# Reading a nanobody interface, one change at a time

The target is COX assembly mitochondrial protein from Pentapetalae, possibly a single domain of it.

Target sequence: MDARGCERLHRALIECHRRVPSDLARASACRHLNSALAQCLVSEVCPDESEAVRSLCASGGTDLKRSQCRQAQLDLSVCLASHQRD

Starting nanobody: QVQLVESGGGLVQAGGSLRLSCAASGSIGDMIEAGWYRQAPGKQRELVAVIINGTEPVYADSVEGRSTISSDNAKNTVYLQLSSLKPEDTAVYYCNALALGVELTKLLANYWGQGTQVTVSS

Every structure and every effect on binding below is a reasonable guess computed by a structure prediction model, not a measurement.

## CDR3 along the target's first helix

**Trial 1.** Classify the effect of Val102Pro + Leu104Met + Asn110Arg, all in CDR3, on binding to the target as increased, decreased or unchanged.

Prediction: Unchanged, or nearly so; the starting design remains the best design so far. The binder's Val102 only grazed the target's His10 and Ile14, and Pro102 holds nothing steadily. Leu104 packed against the target's Arg11 and Ile14, while Met104 shifts to Glu7 and His10. Asn110's side chain hydrogen-bonded to the backbone of the target's Ala81; Arg110 bonds to Gln84 instead and packs against both residues. One polar contact replaces another, which may be why little changes overall.

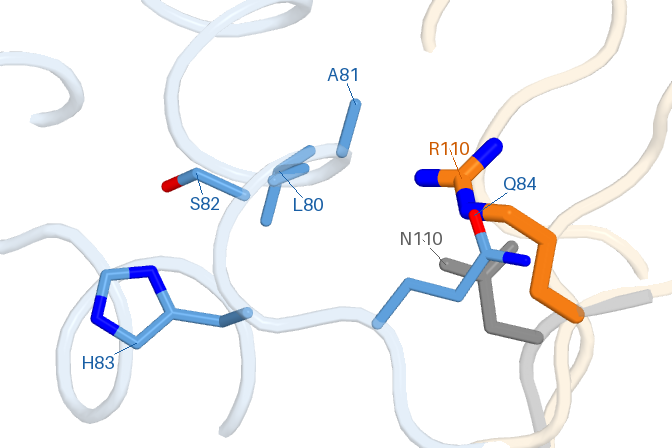
Close-up of Asn110Arg, with the old side chain gray, the new one orange and the target's Leu80, Ala81, Ser82, His83 and Gln84 blue. Each close-up shows one of several predicted models, with close polar atoms joined by dashes; the text goes by what most predictions agree on, which may be fewer bonds.

**Trial 2.** What's the likely effect of Glu103Tyr, in CDR3?

Prediction: Likely a gain in binding, and a plain one. Tyr103 is carried forward. Glu103 made only slight contact with the target's His10 and Ile14, whereas Tyr103 hydrogen-bonds to His17. Nearby, the binder's Val102 gains Leu13 as Leu104 lets go of Arg11 and Ile14. Tyrosine offers both an aromatic ring and a hydroxyl group, which probably suits this helix better than a bare negative charge.

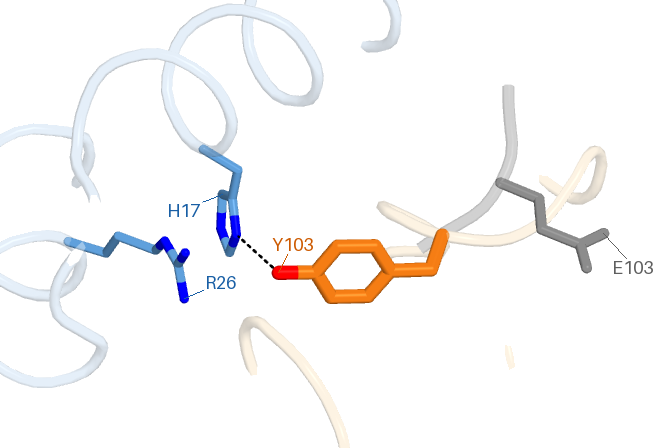
Close-up of Glu103Tyr, the old binder laid onto the new pose, with the target's His17 and Arg26.

## CDR2 and its neighbors

**Trial 3.** Tell me whether the Val50Thr + Val58Tyr + Tyr59Phe variant, changed only in CDR2, gains or loses affinity for the target.

Prediction: It loses affinity, by a large margin, so the best design so far stays. Val50 packed against the target's Ser77, Val58 against Arg70, Gln73 and Leu74, and Tyr59 lightly touched Arg70 and Leu74. With the changes, the predicted placement is too uncertain for any contact to be trusted. The three changes came together, so none can be singled out.

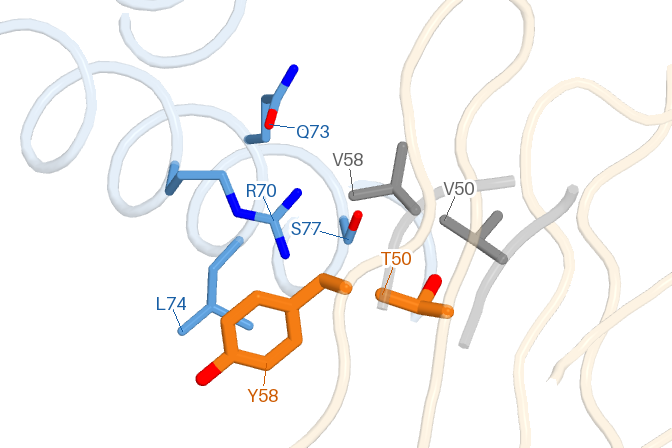
Close-up of Val58Tyr and Val50Thr, with the target's Arg70, Gln73, Leu74 and Ser77.

**Trial 4.** What's the binding outcome of Ala109Asn, near the end of CDR3?

Prediction: An improvement, a plain one, and Asn109 is carried forward. Neither Ala109 nor Asn109 steadily touches the target. The differences lie elsewhere: Val102 gains a backbone hydrogen bond to the target's His10 and Tyr103 now also packs against His17, while Asp30, Leu100 and Gly101 each lose a contact. The contacts don't really explain the gain.

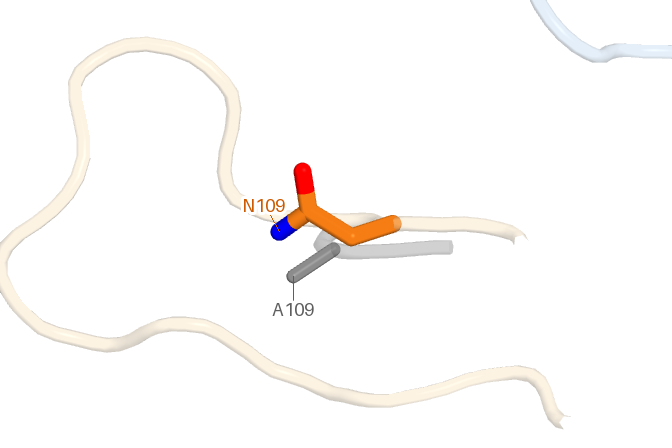
Close-up of Ala109Asn; no target residue is close enough to be drawn.

**Trial 5.** My supervisor asked me to check this, so I would be grateful for your help: is the Val50Ser + Val58Ala + Val102Phe + Leu107Trp version, changed in CDR2 and CDR3, a better binder than the best design so far?

Prediction: No, they're about on par, and the best design so far stays. Ser50 hydrogen-bonds to the target's Ser77, where Val50 packed. Ala58 keeps Gln73 and Leu74 but drops Arg70. Phe102 and Trp107 hold nothing steadily, giving up contacts that included His10, Leu13 and Leu41. Glu33 and Ile52 pick up new packing, on Leu80 and on Leu76 and Ser77. Gains and losses may roughly cancel.

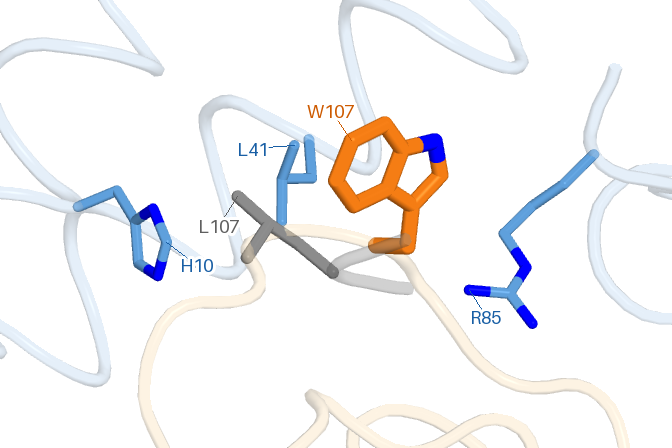
Close-up of Leu107Trp, with the target's His10, Leu41 and Arg85.

**Trial 6.** In which direction does Val58Leu, in CDR2, push binding?

Prediction: Downward, plainly, so Val58 stays. Leu58 still packs against the target's Gln73 and Leu74 but loses Arg70. In CDR3, Val102 loses its backbone bond to His10, Tyr103 its packing on His17, and Asn110 its bond to the backbone of Leu80. The larger side chain may unsettle its surroundings in this design.

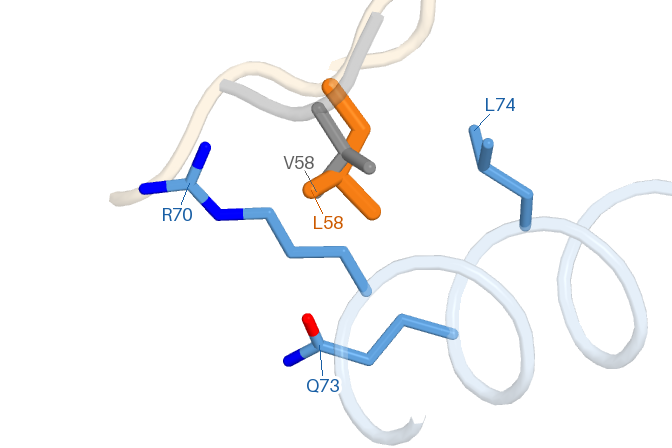
Close-up of Val58Leu, with the target's Arg70, Gln73 and Leu74.

## CDR3 beside Leu80 and Ala81

**Trial 7.** Classify the effect of Leu98Met, in CDR3, on binding to the target as increased, decreased or unchanged.

Prediction: Decreased, by a large margin; Leu98 stays. Met98 packs against the target's Leu80 just as Leu98 did. Glu64 even gains a salt bridge with Arg70, and Asn96 packs against Ala81, while Asn110 loses its hydrogen bond to the backbone of Leu80. These contacts don't account for so large a drop.

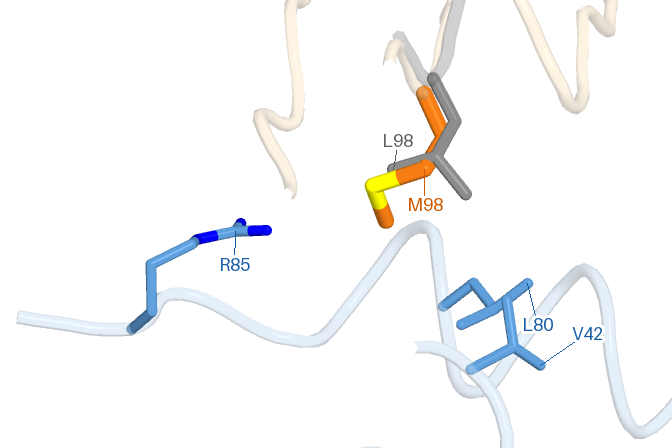
Close-up of Leu98Met, with the target's Val42, Leu80 and Arg85.

**Trial 8.** What's the likely effect of Asn110Tyr, at the end of CDR3?

Prediction: Likely a large loss in binding, so Asn110 stays. Asn110's side chain bonds to the backbone of the target's Leu80 and Ala81. Tyr110 still packs against Ala81 and Gln84 but makes neither bond, and the framework residues Tyr37 and Leu47 lose contacts too. A bulky ring is probably a poor stand-in for a small polar side chain here.

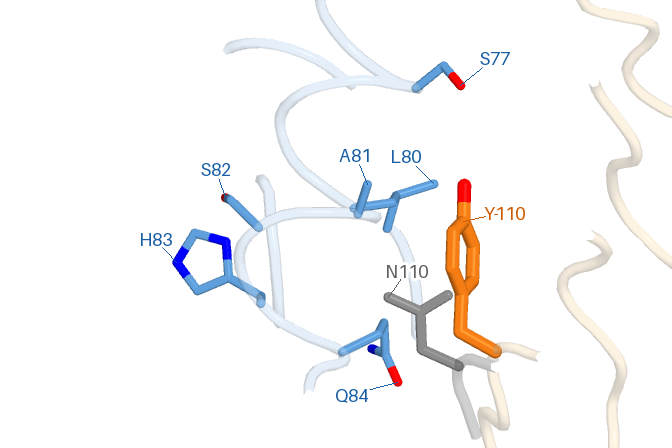
Close-up of Asn110Tyr, with the target's Ser77, Leu80, Ala81, Ser82, His83 and Gln84.

## CDR1, CDR2 and CDR3 together

**Trial 9.** Tell me whether the Ile32Lys + Asn53Asp + Tyr103Leu + Leu108Thr variant, changed in all three loops, gains or loses affinity for the target.

Prediction: It loses affinity, and by a lot; the best design so far stays. Ile32 packed against the target's Ala38, Tyr103 packed on and bonded to His17, and Leu108 packed against Leu41; Asn53 touched nothing steadily. None of the replacements has a trustworthy placement. Putting polar groups where Ile32 and Leu108 met greasy residues may contribute, but the four changes can't be separated.

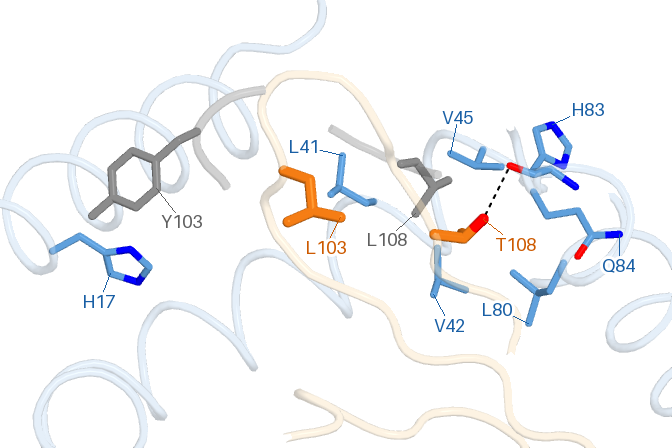
Close-up of Leu108Thr and Tyr103Leu, with the target's His17, Leu41, Val42, Val45, Leu80, His83 and Gln84.

**Trial 10.** What's the binding outcome of Tyr59Met + Leu107Lys + Tyr111Asn, in CDR2 and CDR3?

Prediction: A reduction, a large one, so nothing is carried forward. Met59 touches the target's Arg70 and Leu74 as lightly as Tyr59 did, and position 111 makes no steady contact either way. Leu107 packed against His10 and Leu41, but Lys107 comes close to Arg85. Repulsion between like charges is a plausible cause, though this trial doesn't isolate it.

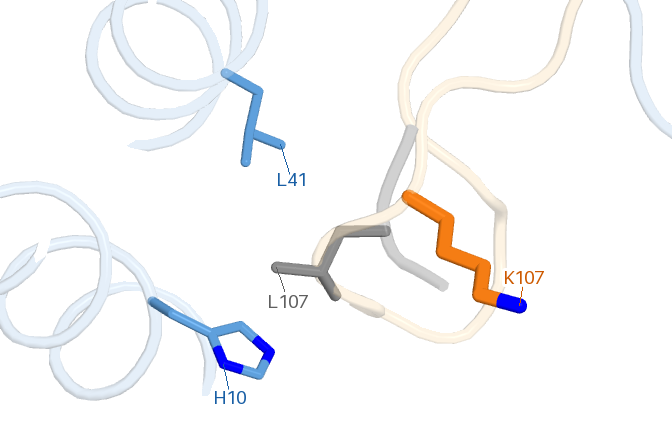
Close-up of Leu107Lys, with the target's His10 and Leu41.

**Trial 11.** My supervisor has another one to check: is the Ile52His version, changed in CDR2, a better binder than the best design so far?

Prediction: No, they're about on par, and Ile52 stays. Ile52 only skims the target's Gln73 and Ser77, and His52 holds nothing steadily, so little is given up at this position. Val102 and Tyr103 also lose contacts with His10, Leu13 and His17, a loss that the level result leaves unexplained.

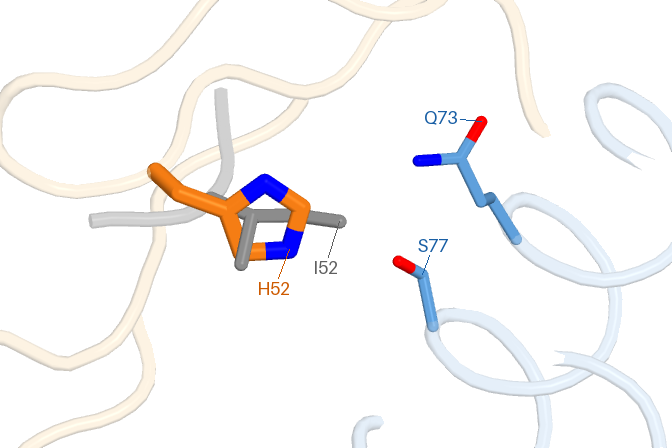
Close-up of Ile52His, with the target's Gln73 and Ser77.

**Trial 12.** In which direction does Glu33Asp + Leu98Arg + Leu107Phe, in CDR1 and CDR3, push binding?

Prediction: Downward, steeply; the best design so far stays. Glu33 bonded to and packed on the target's Ser77, Leu98 packed against Leu80, and Leu107 against His10 and Leu41. No replacement can be placed with confidence. A charged Arg98 facing greasy Leu80 is one likely problem, but the changes came as a set.

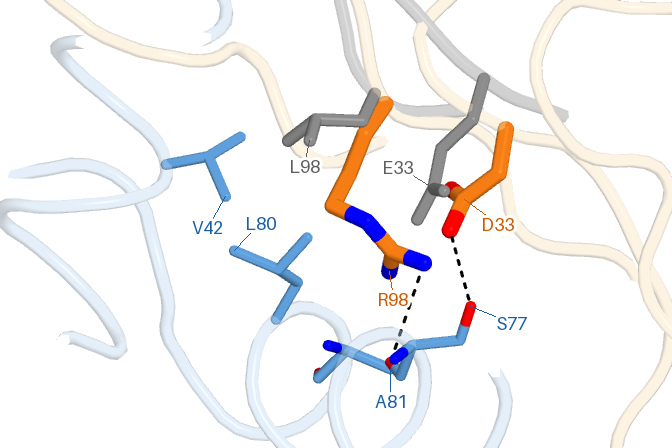
Close-up of Leu98Arg and Glu33Asp, with the target's Val42, Ser77, Leu80 and Ala81.

**Trial 13.** Classify the effect of Asn53Lys + Val58Leu + Leu98Val, in CDR2 and CDR3, on binding to the target as increased, decreased or unchanged.

Prediction: Increased, plainly, and all three changes are carried forward. Lys53 touches nothing steadily, Leu58 keeps the target's Gln73 and Leu74 without Arg70, and Val98 only brushes Leu80. Elsewhere, Tyr59 gains a backbone bond to Arg70, Val102 packs against Ile14, and Leu108 against Val45. Leu58 alone lowered predicted binding in Trial 6, so its effect seems to depend on its company.

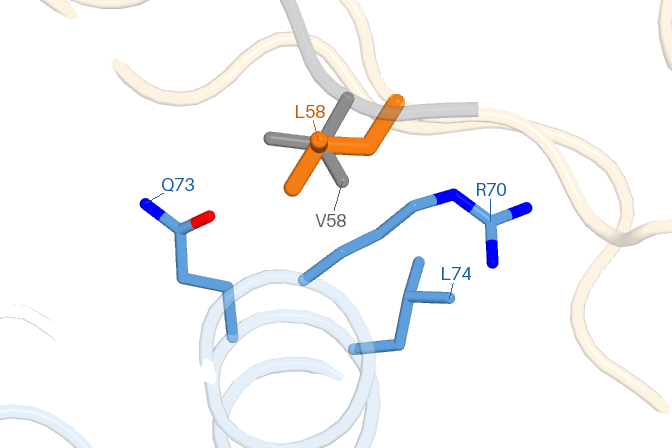
Close-up of Val58Leu, with the target's Arg70, Gln73 and Leu74.

**Trial 14.** What's the likely effect of Glu33Thr + Thr55Glu + Thr105Pro + Lys106Arg, spread over the three loops?

Prediction: Likely a gain in binding, a plain one, and all four changes are carried forward. Thr33 gives up Glu33's bond to the target's Ser77 and merely brushes Ser77 and Leu80. Glu55 lightly meets Gln73, and Pro105 touches nothing steadily. Arg106 packs against Arg85 and Asp86, where Lys106 made no steady contact. Its attraction to the negative Asp86 may help, though the credit belongs to the set.

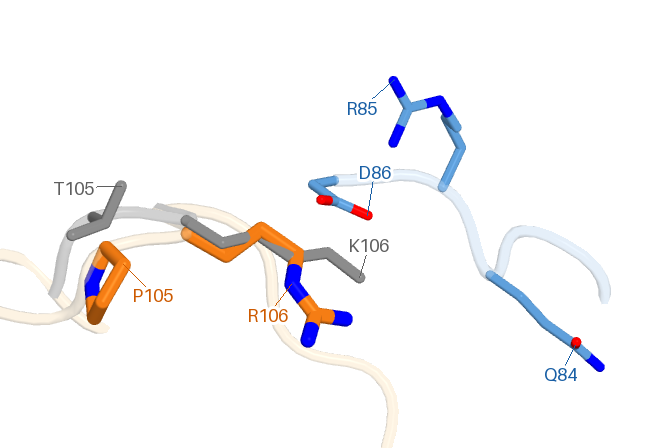
Close-up of Lys106Arg and Thr105Pro, with the target's Gln84, Arg85 and Asp86.

## From the Gln73 side to the target's tail

**Trial 15.** Tell me whether the Glu55Tyr + Leu58Ile + Leu100Asn variant, changed in CDR2 and CDR3, gains or loses affinity for the target.

Prediction: It loses affinity, plainly; the best design so far stays. Tyr55 packs against the target's Val53, Cys57 and Gln73, and Ile58 adds Arg70 to Gln73 and Leu74. Asn100 bonds to Asn34 and packs on Ala38 but gives up Leu37, and Arg106 loses Asp86. Trading a greasy Leu100 for a polar side chain may outweigh the added contacts, though the trial can't prove it.

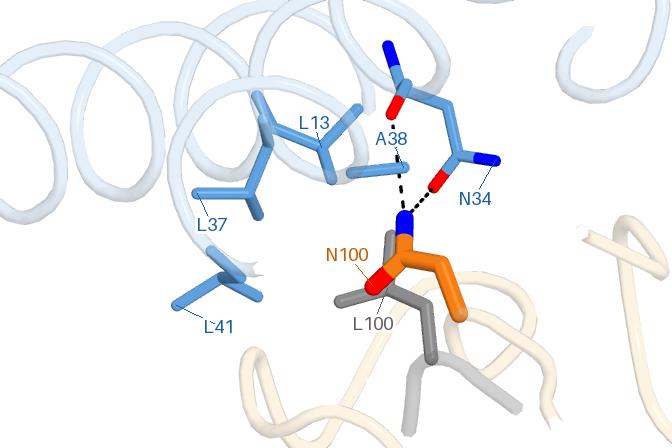
Close-up of Leu100Asn, with the target's Leu13, Asn34, Leu37, Ala38 and Leu41.

**Trial 16.** What's the binding outcome of Asp30Gly + Ile32Val + Asn110Ser, in CDR1 and CDR3?

Prediction: No meaningful shift, so the best design so far stays. Gly30 loses Asp30's bond to and packing on the target's Asn34. Val32 only brushes Ala38, Val42 and Leu80, where Ile32 packed on the first two. Ser110 keeps the bond to the backbone of Ala81 but not the one to His83. Leu100 and Leu108 gain packing on Asn34 and Val42, which may offset the losses.

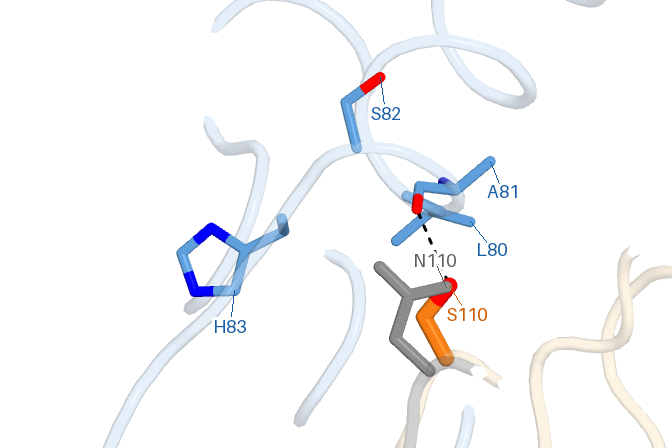
Close-up of Asn110Ser, with the target's Leu80, Ala81, Ser82 and His83.

**Trial 17.** One more for my supervisor: is the Val50Ile + Leu58Lys + Tyr103Gln + Leu108Ser version, changed in CDR2 and CDR3, a better binder than the best design so far?

Prediction: No, it's a much poorer binder, and nothing is carried forward. Val50 packed against the target's Ser77, Leu58 against Gln73 and Leu74, Tyr103 against Ile14 and His17, and Leu108 against Val45. The new side chains have no reliable placement. Three of the four changes swap greasy or aromatic groups for polar ones, a likely but unseparated cause.

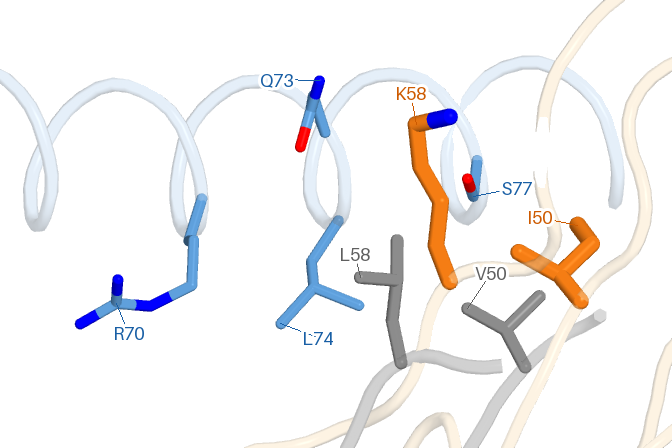
Close-up of Leu58Lys and Val50Ile, with the target's Arg70, Gln73, Leu74 and Ser77.

**Trial 18.** In which direction does Ile32Leu + Ile52Leu + Leu108Phe + Asn110His, across the three loops, push binding?

Prediction: Downward, by a large margin; the best design so far stays. Leu32 and Leu52 touch the target more lightly than the isoleucines did. Phe108 packs more widely, on Leu41, Val42, Val45 and Leu80, and His110 bonds to the backbone of Leu80 and His83. Yet Asn96, Val102 and Tyr103 lose contacts with Ala81, Leu13 and His17. The bulkier side chains at 108 and 110 may push neighbors out of place.

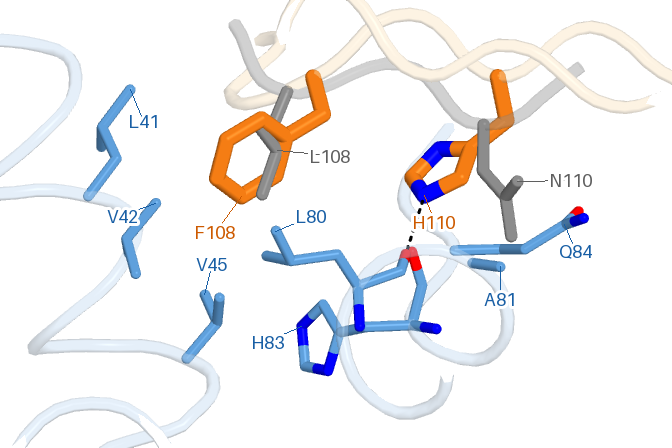
Close-up of Asn110His and Leu108Phe, with the target's Leu41, Val42, Val45, Leu80, Ala81, His83 and Gln84.

**Trial 19.** Classify the effect of Glu55Ile + Arg106Asn + Asn109His + Asn110Ser, in CDR2 and CDR3, on binding to the target as increased, decreased or unchanged.

Prediction: Decreased, plainly, so the best design so far stays. Ile55 packs against the target's Gln73, which Glu55 only brushed. Asn106 gives up Arg85 and Asp86 for a slight touch on His10. His109 makes no steady contact, and Ser110 loses the bond to the backbone of His83. Losing Arg106's positive charge near Asp86 may matter, but four changes share the result.

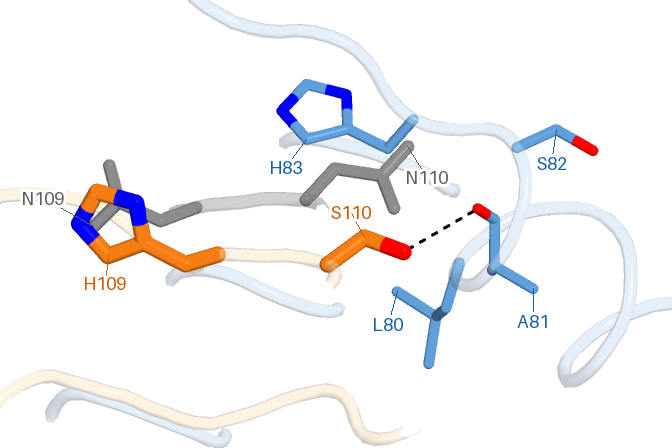
Close-up of Asn110Ser and Asn109His, with the target's Leu80, Ala81, Ser82 and His83.

The best design overall is the one from Trial 14, predicted to bind far better than the starting nanobody.

Final nanobody: QVQLVESGGGLVQAGGSLRLSCAASGSIGDMITAGWYRQAPGKQRELVAVIIKGEEPLYADSVEGRSTISSDNAKNTVYLQLSSLKPEDTAVYYCNAVALGVYLPRLLNNYWGQGTQVTVSS

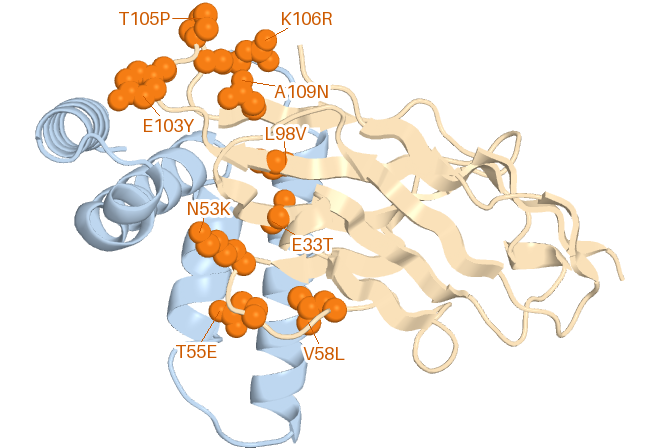
The whole final complex, with the target pale blue, the binder pale orange, and the side chains that differ from the start shown as orange spheres.

## What this target wants from a binder

The predictions favor a greasy center with selected polar contacts around it. In the binder's CDR3, Leu100, Leu107 and Leu108 face target residues such as Leu37, Leu41 and Val45. Every set that altered Leu108 fell sharply, and Leu107 tolerated only Trp, in a mixed set. Keeping all three as leucine is the safer choice.

Position 103 favors tyrosine, which reaches the target's His17 and clearly beat glutamate on its own. Position 110 favors a small polar side chain bonding to the backbone near Ala81: tyrosine there was costly by itself, while serine and arginine held level in mixed sets. Asn109 helped alone, for reasons the contacts don't show. Arg106, near Asp86, came with a gain and left with a loss, always in company.

In CDR2, Val50 and position 58 do best with modest, uncharged side chains facing Ser77, Gln73 and Leu74. Leucine at 58 depends on its surroundings, so it is worth testing in context. Ile32, in CDR1, suits the target's Ala38 and Val42, and valine may serve too.

What to avoid, on these predictions, is lysine at 32, 58 or 107, arginine at 98, and polar replacements at 108, though each was tried only alongside other changes. Even mild swaps deserve caution: methionine at 98 was costly alone, while valine there belonged to a winning set. A longer list of contacts is no guarantee of a better design.